Residue swaps in a minibinder for the HTH LytTR-type domain-containing protein from Paenibacillus

Target sequence: MRVLREDGSGYELDDDEIVFFTTHNNVISVHTRTERYIVPTTLDQLSKAYQDLSFDKVDRSYSVRIDRIEGYHAVRKAVYFEEETTDNTKYAPVSEPNMKKVLKHLEQKKDQP
Starting binder sequence: SIRRRRKLRLQAYLASAYEETEALLARGETRATRRVARRALRRIRESGFDTEYVRVMRRYFERVLAAL

Computed backbone of the complex, before any changes:
């Protein structure tokens, strides 16, 4: 996926790096575990690029890649995407209505061979 | 609101200008690329908007012109 850094430089983002995206004021940001990029293209083009990936909306402004969730932080009420968390770890909040499906997915992920 | 609608129209224009610029660059269309980028920058200046998206897009078009 072609994205922009904050300085306006282009970057070819590997889809495997994507963990969640946000939508604020119709502006789309794509997050890796460590970086954030602006998606300069239309929502229609983004939807096509994402149709084969398992994203789920877990909050008003957050859509997470389900197969990249590593765990749930109960105090933050958010998911994370790294096995070992640090002070720099990114979290995606999970609203109350979405909690059950997120926890169900984490249980199913543990059962995979 | 009128201001929100103007902002959304500018953002849609800039997204379209980005796609055109990338296509023209891929074809080596230097003069056309420069025209599209300059027009986009003019629209940004005239708009008075300074949202994060608009700032990133301004920087993109500036980098395109600097590289031509």
């Amino acid at each position: 996926m072609r994205v922009l850094r904050e300085d306006g430089s282009g970057y070819e983002l590997d889809d495997d790096e994507i963990v969640f995206f946000t939508t604020h004021n119709n502006v789309i940001s794509v997050h890796t575990r460590t970086e954030r990029y602006i998606v300069p293209t239309t929502l229609d083009q983004l939807s096509k690029a994402y149709q084969d990936l398992s994203f789920d909306k877990v909050d008003r402004s957050y859509s997470v890649r389900i197969d990249r969730i590593e765990g749930y932080h109960a105090v933050r009420k958010a998911v994370y995407f790294e096995e070992e968390t640090t002070d720099n770890t990114k979290y995606a909040p999970v609203s109350e209505p979405n909690m059950k499906k997120v926890l169900k997915h984490l249980e199913q992920k543990k059962d995979q061979p | 609101s009128i201001r929100r609608r103007r902002k959304l129209r500018l953002q849609a224009y800039l997204a379209s200008a980005y796609e055109e610029t990338e296509a023209l660059l891929a074809r080596g269309e230097t003069r056309a690329t420069r025209r599209v980028a300059r027009r986009a920058l003019r629209r940004i200046r005239e708009s008075g908007f300074d949202t994060e998206y608009v700032r990133v897009m301004r920087r993109y078009f500036e980098r395109v012109l600097a590289a031509l």

The structures and the effects on binding described here are all computed estimates, and no experiment has tested them.

1. Problem: Can the tyrosine 60 to isoleucine variant out-bind the best design so far, which at this point is the starting design?
Solution: No, it is predicted to fall far short, and the starting design stays. Tyr60, on the binder's third helix, rests against the target's Leu4 and Gly8. With Ile60 the model finds no placement it can trust, so there are no new contacts to read. The likely loss is the aromatic ring, which isoleucine cannot replace.

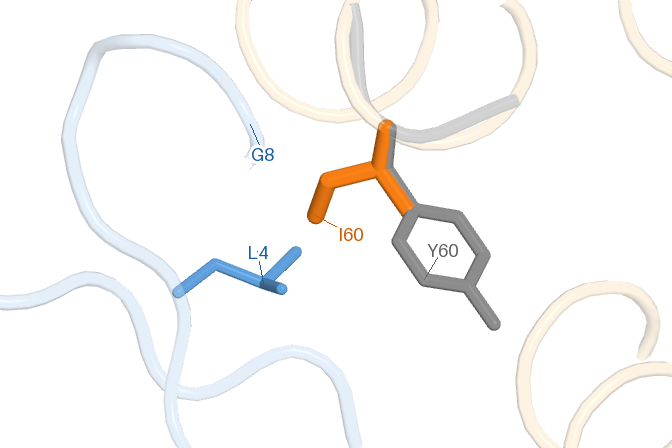
Tyrosine 60 to isoleucine near the target's Leu4 and Gly8, with the variant laid onto the earlier design's pose; the old side chain is gray, the new one orange and the target's residues blue. Here and below, any dashes link polar atoms that lie close in one sampled model; the text counts only contacts that most of the models share.

2. Problem: Suppose the best design so far acquires alanine 15 to isoleucine, tyrosine 18 to phenylalanine and alanine 32 to arginine. Which direction would binding move?
Solution: Upward, by prediction, and all three swaps are carried forward. On the first helix, Ala15 only grazes the target's Pro40, Thr41 and Thr42, while Ile15 sits firmly against Thr41. Phe18 keeps Tyr18's contacts with the target's Leu4, Pro40 and Thr41. Residue 32, on the second helix, has no steady contact before or after. Ile15 probably helps by offering more nonpolar surface, but the three swaps are not separated.

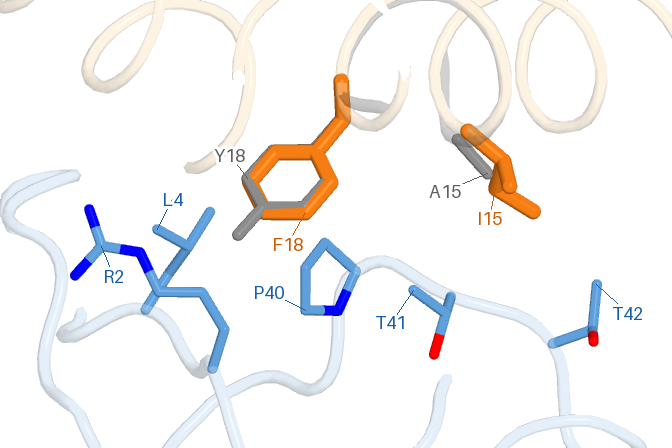
Tyrosine 18 to phenylalanine and alanine 15 to isoleucine, with the target's Arg2, Leu4, Pro40, Thr41 and Thr42.

3. Problem: Are glutamine 11 to histidine, phenylalanine 18 to histidine, valine 56 to threonine and tyrosine 60 to valine, taken together, something I'd regret ordering, binding-wise?
Solution: Probably; binding is predicted to get much worse, and the set is dropped. Phe18 and Val56 both touch the target's Leu4, and Val56 also reaches Glu6 and Ile38. Tyr60 covers Leu4 and Gly8, while Gln11 makes only light contact. The variant's pose is too uncertain to show what replaces these. Valine at 60 lacks a ring, just as isoleucine did, which may be part of the trouble.

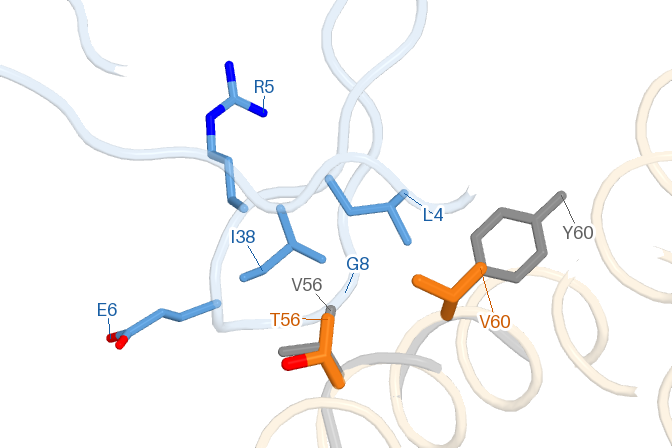
Valine 56 to threonine and tyrosine 60 to valine, laid onto the earlier design's pose, with the target's Leu4, Arg5, Glu6, Gly8 and Ile38.

4. Problem: Can the variant with glutamine 11 to tyrosine, glutamate 19 to arginine, tyrosine 53 to phenylalanine and valine 56 to alanine out-bind the best design so far?
Solution: No, it is predicted to tie, so nothing is carried forward. Tyr11 gains a contact with the target's Val27, and Arg19 still only brushes Gln45. On the third helix, Phe53 gives up Tyr53's hydrogen bond to the backbone of Pro40 but lies against Pro40 as well as Val27 and Ile38. Ala56 keeps only faint contacts. Gains may be offsetting losses, though the grouping hides which.

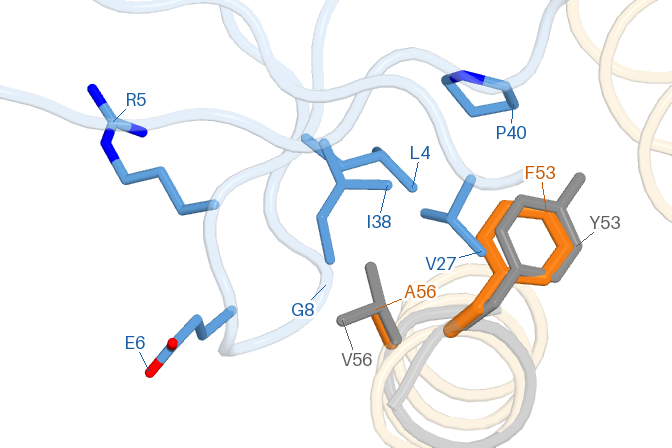
Tyrosine 53 to phenylalanine and valine 56 to alanine, with the target's Leu4, Arg5, Glu6, Gly8, Val27, Ile38 and Pro40.

5. Problem: Suppose the best design so far acquires isoleucine 15 to methionine, glutamate 52 to leucine, valine 56 to alanine and arginine 63 to serine. Which direction would binding move?
Solution: Sharply downward, by prediction, and the best design so far is unchanged. Before the swaps, Glu52 forms a salt bridge with the target's Arg36, though it also sits near the like-charged Glu6, and Arg63 pairs with Asp7. Leucine and serine carry no charge, so both pairings would go, a plausible cause. The new pose is not reliable enough to check.

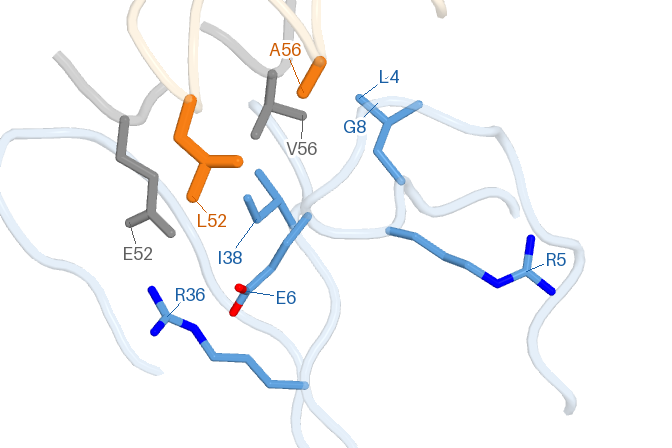
Valine 56 to alanine and glutamate 52 to leucine, with the target's Leu4, Arg5, Glu6, Gly8, Arg36 and Ile38.

6. Problem: Are isoleucine 15 to lysine, glutamate 22 to glycine and arginine 63 to leucine, as a set, something I'd regret ordering, binding-wise?
Solution: Probably; binding is predicted to drop steeply, and the set is set aside. Glu22, on the first helix, forms a salt bridge with the target's Arg2, and Arg63 does the same with Asp7 while covering Gly8 and Ser9. Glycine and leucine cannot keep those charge pairs, which may explain the fall. Lys15 also replaces a nonpolar contact with Thr41, and no dependable pose shows its new surroundings.

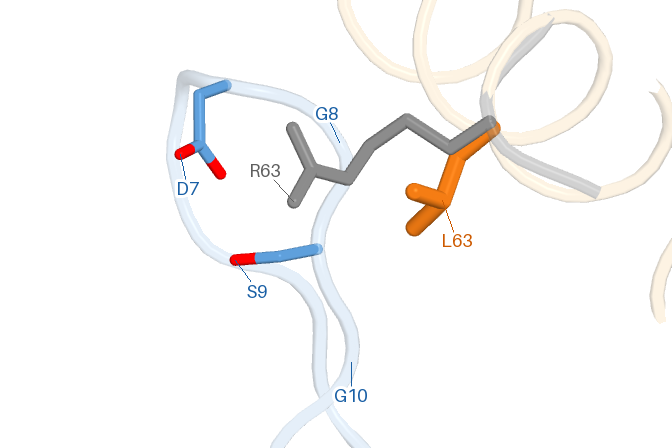
Arginine 63 to leucine, laid onto the earlier design's pose, with the target's Asp7, Gly8, Ser9 and Gly10.

7. Problem: Can the variant with glutamate 19 to lysine, glutamate 52 to aspartate and arginine 59 to proline out-bind the best design so far?
Solution: No, it is predicted to fall far short and is not kept. Lys19 gains a hydrogen bond to the target's Gln45, and Asp52 gains one to Asn25 but loses the salt bridge with Arg36. Arg59, which hydrogen-bonds to the backbone of Glu6 and covers Asp7, becomes a proline with only slight contact. Losing a positive charge beside two acidic residues is a likely contributor.

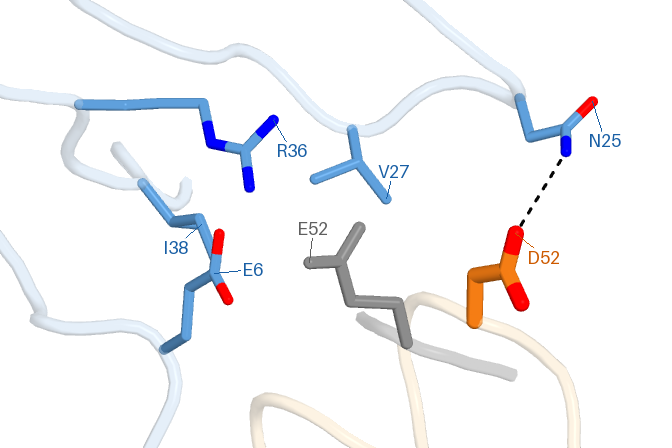
Glutamate 52 to aspartate, with the target's Glu6, Asn25, Val27, Arg36 and Ile38.

8. Problem: Suppose the best design so far acquires glutamate 19 to alanine, methionine 57 to glutamine and arginine 59 to phenylalanine. Which direction would binding move?
Solution: Far downward, by prediction, so the best design so far stands. Ala19 has no steady contact, and Gln57 touches the target's Leu4 and Pro40 as lightly as Met57 did. Phe59 still lies against Asp7 but loses the hydrogen bond to Glu6's backbone. Again the missing positive charge at 59 is a reasonable suspect, not an isolated cause.

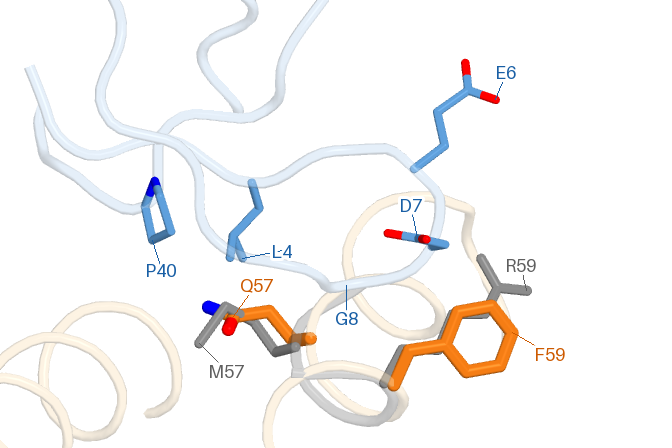
Arginine 59 to phenylalanine and methionine 57 to glutamine, with the target's Leu4, Glu6, Asp7, Gly8 and Pro40.

9. Problem: Is arginine 4 to histidine something I'd regret ordering, binding-wise?
Solution: Not really; binding is predicted to stay about the same, and Arg4 remains. This residue, near the start of the first helix, has no steady contact with the target as either arginine or histidine, which fits the flat result.

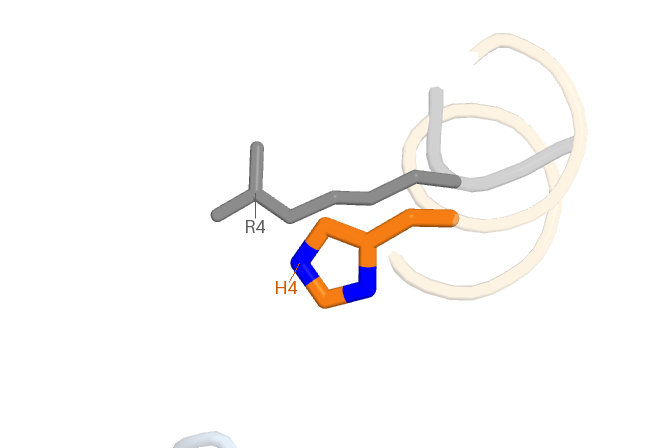
Arginine 4 to histidine, with no target residue close enough to be drawn.

10. Problem: Can the variant with isoleucine 15 to alanine, phenylalanine 18 to tyrosine, arginine 39 to lysine and arginine 59 to tyrosine out-bind the best design so far?
Solution: No, it is predicted to be worse, and Ile15 and Phe18 stay. Ala15 returns to grazing the target's Pro40, Thr41 and Thr42, while Tyr18 matches Phe18's contacts. Residue 39 touches nothing steadily. Tyr59 keeps Asp7 but not the hydrogen bond to Glu6's backbone. An uncharged residue at 59 may be costly here too, though the swaps come together.

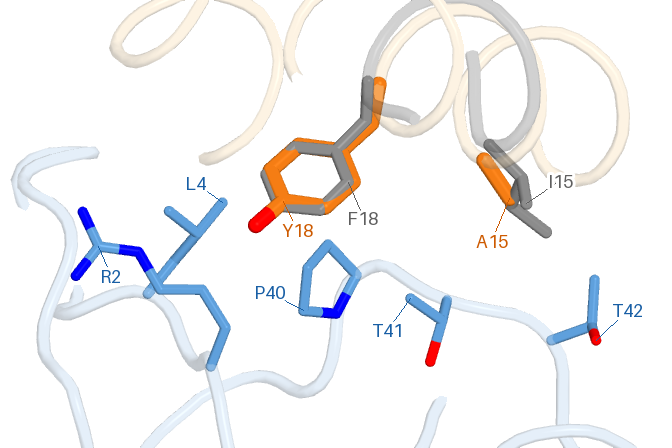
Phenylalanine 18 to tyrosine and isoleucine 15 to alanine, with the target's Arg2, Leu4, Pro40, Thr41 and Thr42.

11. Problem: Suppose the best design so far acquires glutamate 19 to tryptophan. Which direction would binding move?
Solution: Probably nowhere; it is predicted to stay flat, and Glu19 is retained. Glu19 only skims the target's Thr41 and Gln45, whereas Trp19 lies on Arg2 and hydrogen-bonds to Pro40's backbone. Meanwhile Tyr53 loses its own hydrogen bond to that backbone. The contacts don't settle why the added bulk brings no gain.

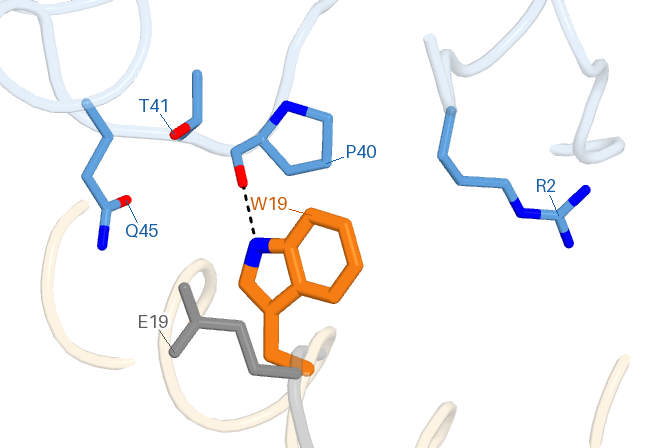
Glutamate 19 to tryptophan, with the target's Arg2, Pro40, Thr41 and Gln45.

12. Problem: Is arginine 59 to threonine something I'd regret ordering, binding-wise?
Solution: Probably; binding is predicted to get much worse, and Arg59 stays. Thr59 still meets the target's Asp7 and adds Gly8, but the hydrogen bond to Glu6's backbone is gone. As this is the only swap, the loss traces to position 59. Threonine's lack of positive charge next to Glu6 and Asp7 is the likeliest reason.

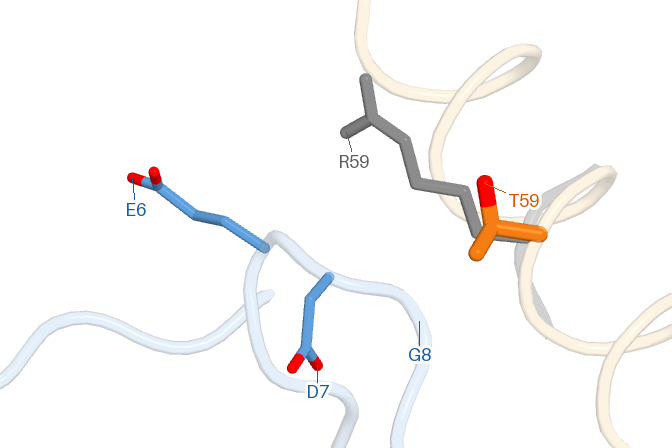
Arginine 59 to threonine, with the target's Glu6, Asp7 and Gly8.

13. Problem: Can the methionine 57 to leucine variant out-bind the best design so far?
Solution: Yes, it is predicted to, and Leu57 is carried forward. Met57, on the third helix, only skims the target's Leu4 and Pro40; Leu57 settles against both. Arg63 also gains a hydrogen bond to Asp7's backbone, while Tyr53 loses its bond to Pro40's. The benefit belongs to this one swap, probably through a firmer nonpolar contact.

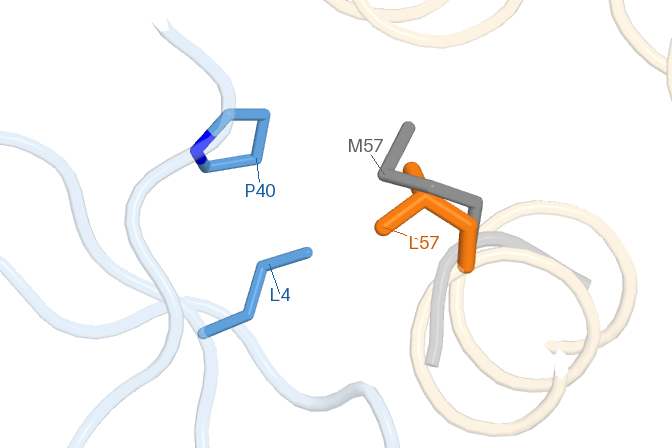
Methionine 57 to leucine, with the target's Leu4 and Pro40.

14. Problem: Suppose the best design so far acquires isoleucine 15 to threonine, glutamate 19 to histidine and valine 56 to asparagine. Which direction would binding move?
Solution: Downward, by prediction, so none of the three is kept. Thr15 still meets the target's Pro40 and Thr41, and His19 gains a hydrogen bond to Pro40's backbone. Asn56 holds Leu4 and Ile38 and hydrogen-bonds to the backbone of Arg5 and Glu6. Elsewhere, Gln11 loses a hydrogen bond to Asn25's backbone. On balance, these contacts don't clearly explain the decline.

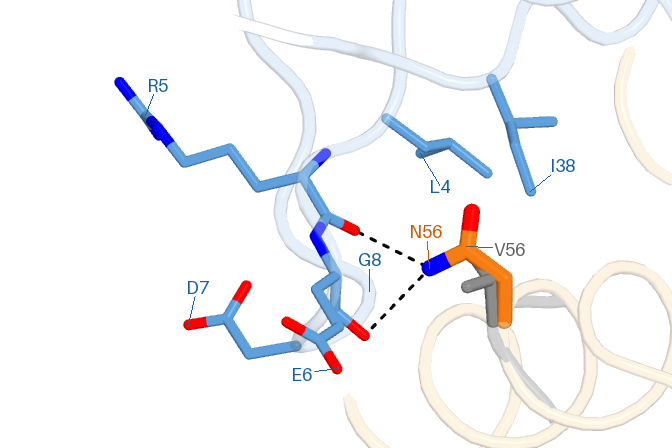
Valine 56 to asparagine, with the target's Leu4, Arg5, Glu6, Asp7, Gly8 and Ile38.

15. Problem: Are lysine 7 to methionine, glutamine 11 to asparagine, arginine 43 to valine and tyrosine 53 to phenylalanine, ordered together, something I'd regret, binding-wise?
Solution: No, the set is predicted to improve binding, and all four swaps are carried forward. Met7, on the first helix, gains contact with the target's Asn25. Asn11 keeps the hydrogen bond to Asn25's backbone and adds Val27. Phe53 holds Val27 and Ile38 and adds Pro40. Val43, on the second helix, has no steady contact. Tyr53 had already lost its hydrogen bond to Pro40, so a less polar ring may cost little, but no swap is tested alone.

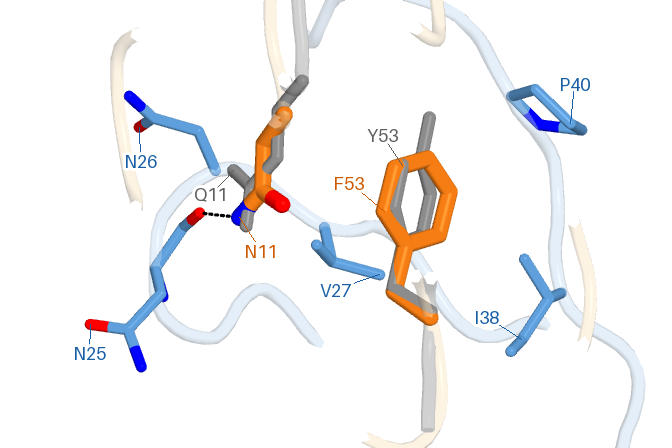
Tyrosine 53 to phenylalanine and glutamine 11 to asparagine, with the target's Asn25, Asn26, Val27, Ile38 and Pro40.

16. Problem: Can the variant with arginine 4 to lysine, glutamate 19 to tryptophan, glutamate 52 to proline and arginine 63 to proline out-bind the best design so far?
Solution: No, it is predicted to fall far short, and it is dropped. Lys4 grazes the target's Asn25 as Arg4 did, and Trp19 again reaches Arg2 and Pro40. Pro52 and Pro63 have no steady contact, so the salt bridges with Arg36 and Asp7 disappear. Those two lost charges are the probable cause, though they cannot be told apart.

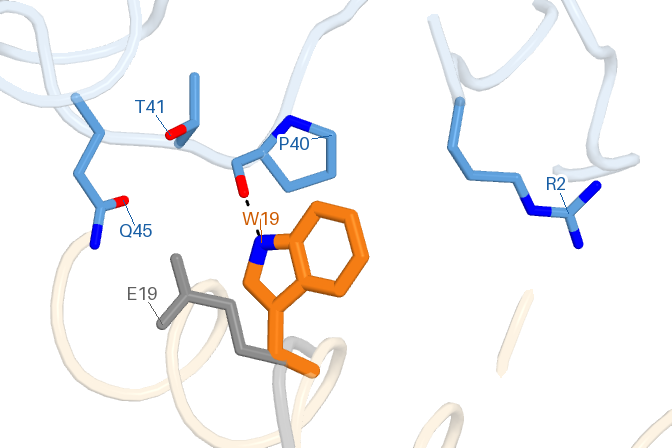
Glutamate 19 to tryptophan, with the target's Arg2, Pro40, Thr41 and Gln45.

17. Problem: Suppose the best design so far acquires isoleucine 15 to leucine, phenylalanine 18 to leucine, glutamate 22 to isoleucine and phenylalanine 53 to leucine. Which direction would binding move?
Solution: Steeply downward, by prediction, and the best design so far remains. Phe18 sits on the target's Leu4 and Pro40, Phe53 on Val27, Ile38 and Pro40, and Glu22 pairs with Arg2. Leucine is nonpolar but has no ring, and isoleucine has no charge, so either loss could matter. No trustworthy pose shows the new contacts.

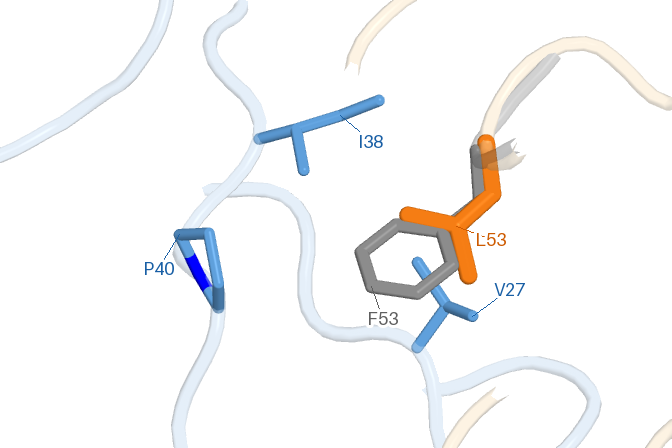
Phenylalanine 53 to leucine, laid onto the earlier design's pose, with the target's Val27, Ile38 and Pro40.

The overall best is the design from trial 15, predicted to bind far better than the starting one.

Final binder sequence: SIRRRRMLRLNAYLISAFEETEALLARGETRRTRRVARRALRVIRESGFDTEFVRVLRRYFERVLAAL

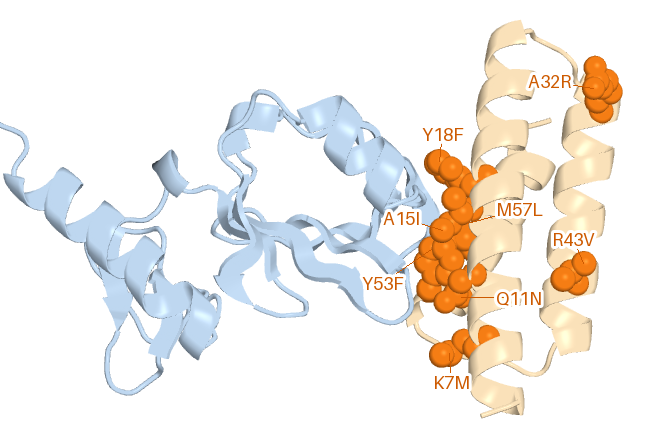
The whole final complex, with the target pale blue, the binder pale orange and the side chains that differ from the start shown as orange spheres.

What this target wants from a binder

The predictions favor a nonpolar, partly aromatic surface flanked by well-placed charges. The clearest lessons come from swaps made alone: keep arginine at 59, beside the target's Glu6 and Asp7; keep tyrosine at 60, over Leu4 and Gly8; and prefer leucine to methionine at 57, against Leu4.

Other lessons rest on grouped swaps and are less certain. Phenylalanine suits 18 and 53, where it meets Pro40 and other nonpolar residues, and isoleucine appears in the better designs at 15. Glu22, Glu52 and Arg63 pair with the target's Arg2, Arg36 and Asp7, and every set that removes one of these pairings is predicted to do much worse. Met7 and Asn11, near Asn25, arrive in a set that helps. Valine at 56 is a sensible default, although alanine there once came in a set that tied.

Positions 4 and 19 look forgiving: histidine at 4 and tryptophan at 19 each leave predicted binding flat. The main things to avoid are an uncharged residue at 59 and a ringless one at 60. It is also wise not to count contacts alone, since new ones at 19 bring no predicted gain.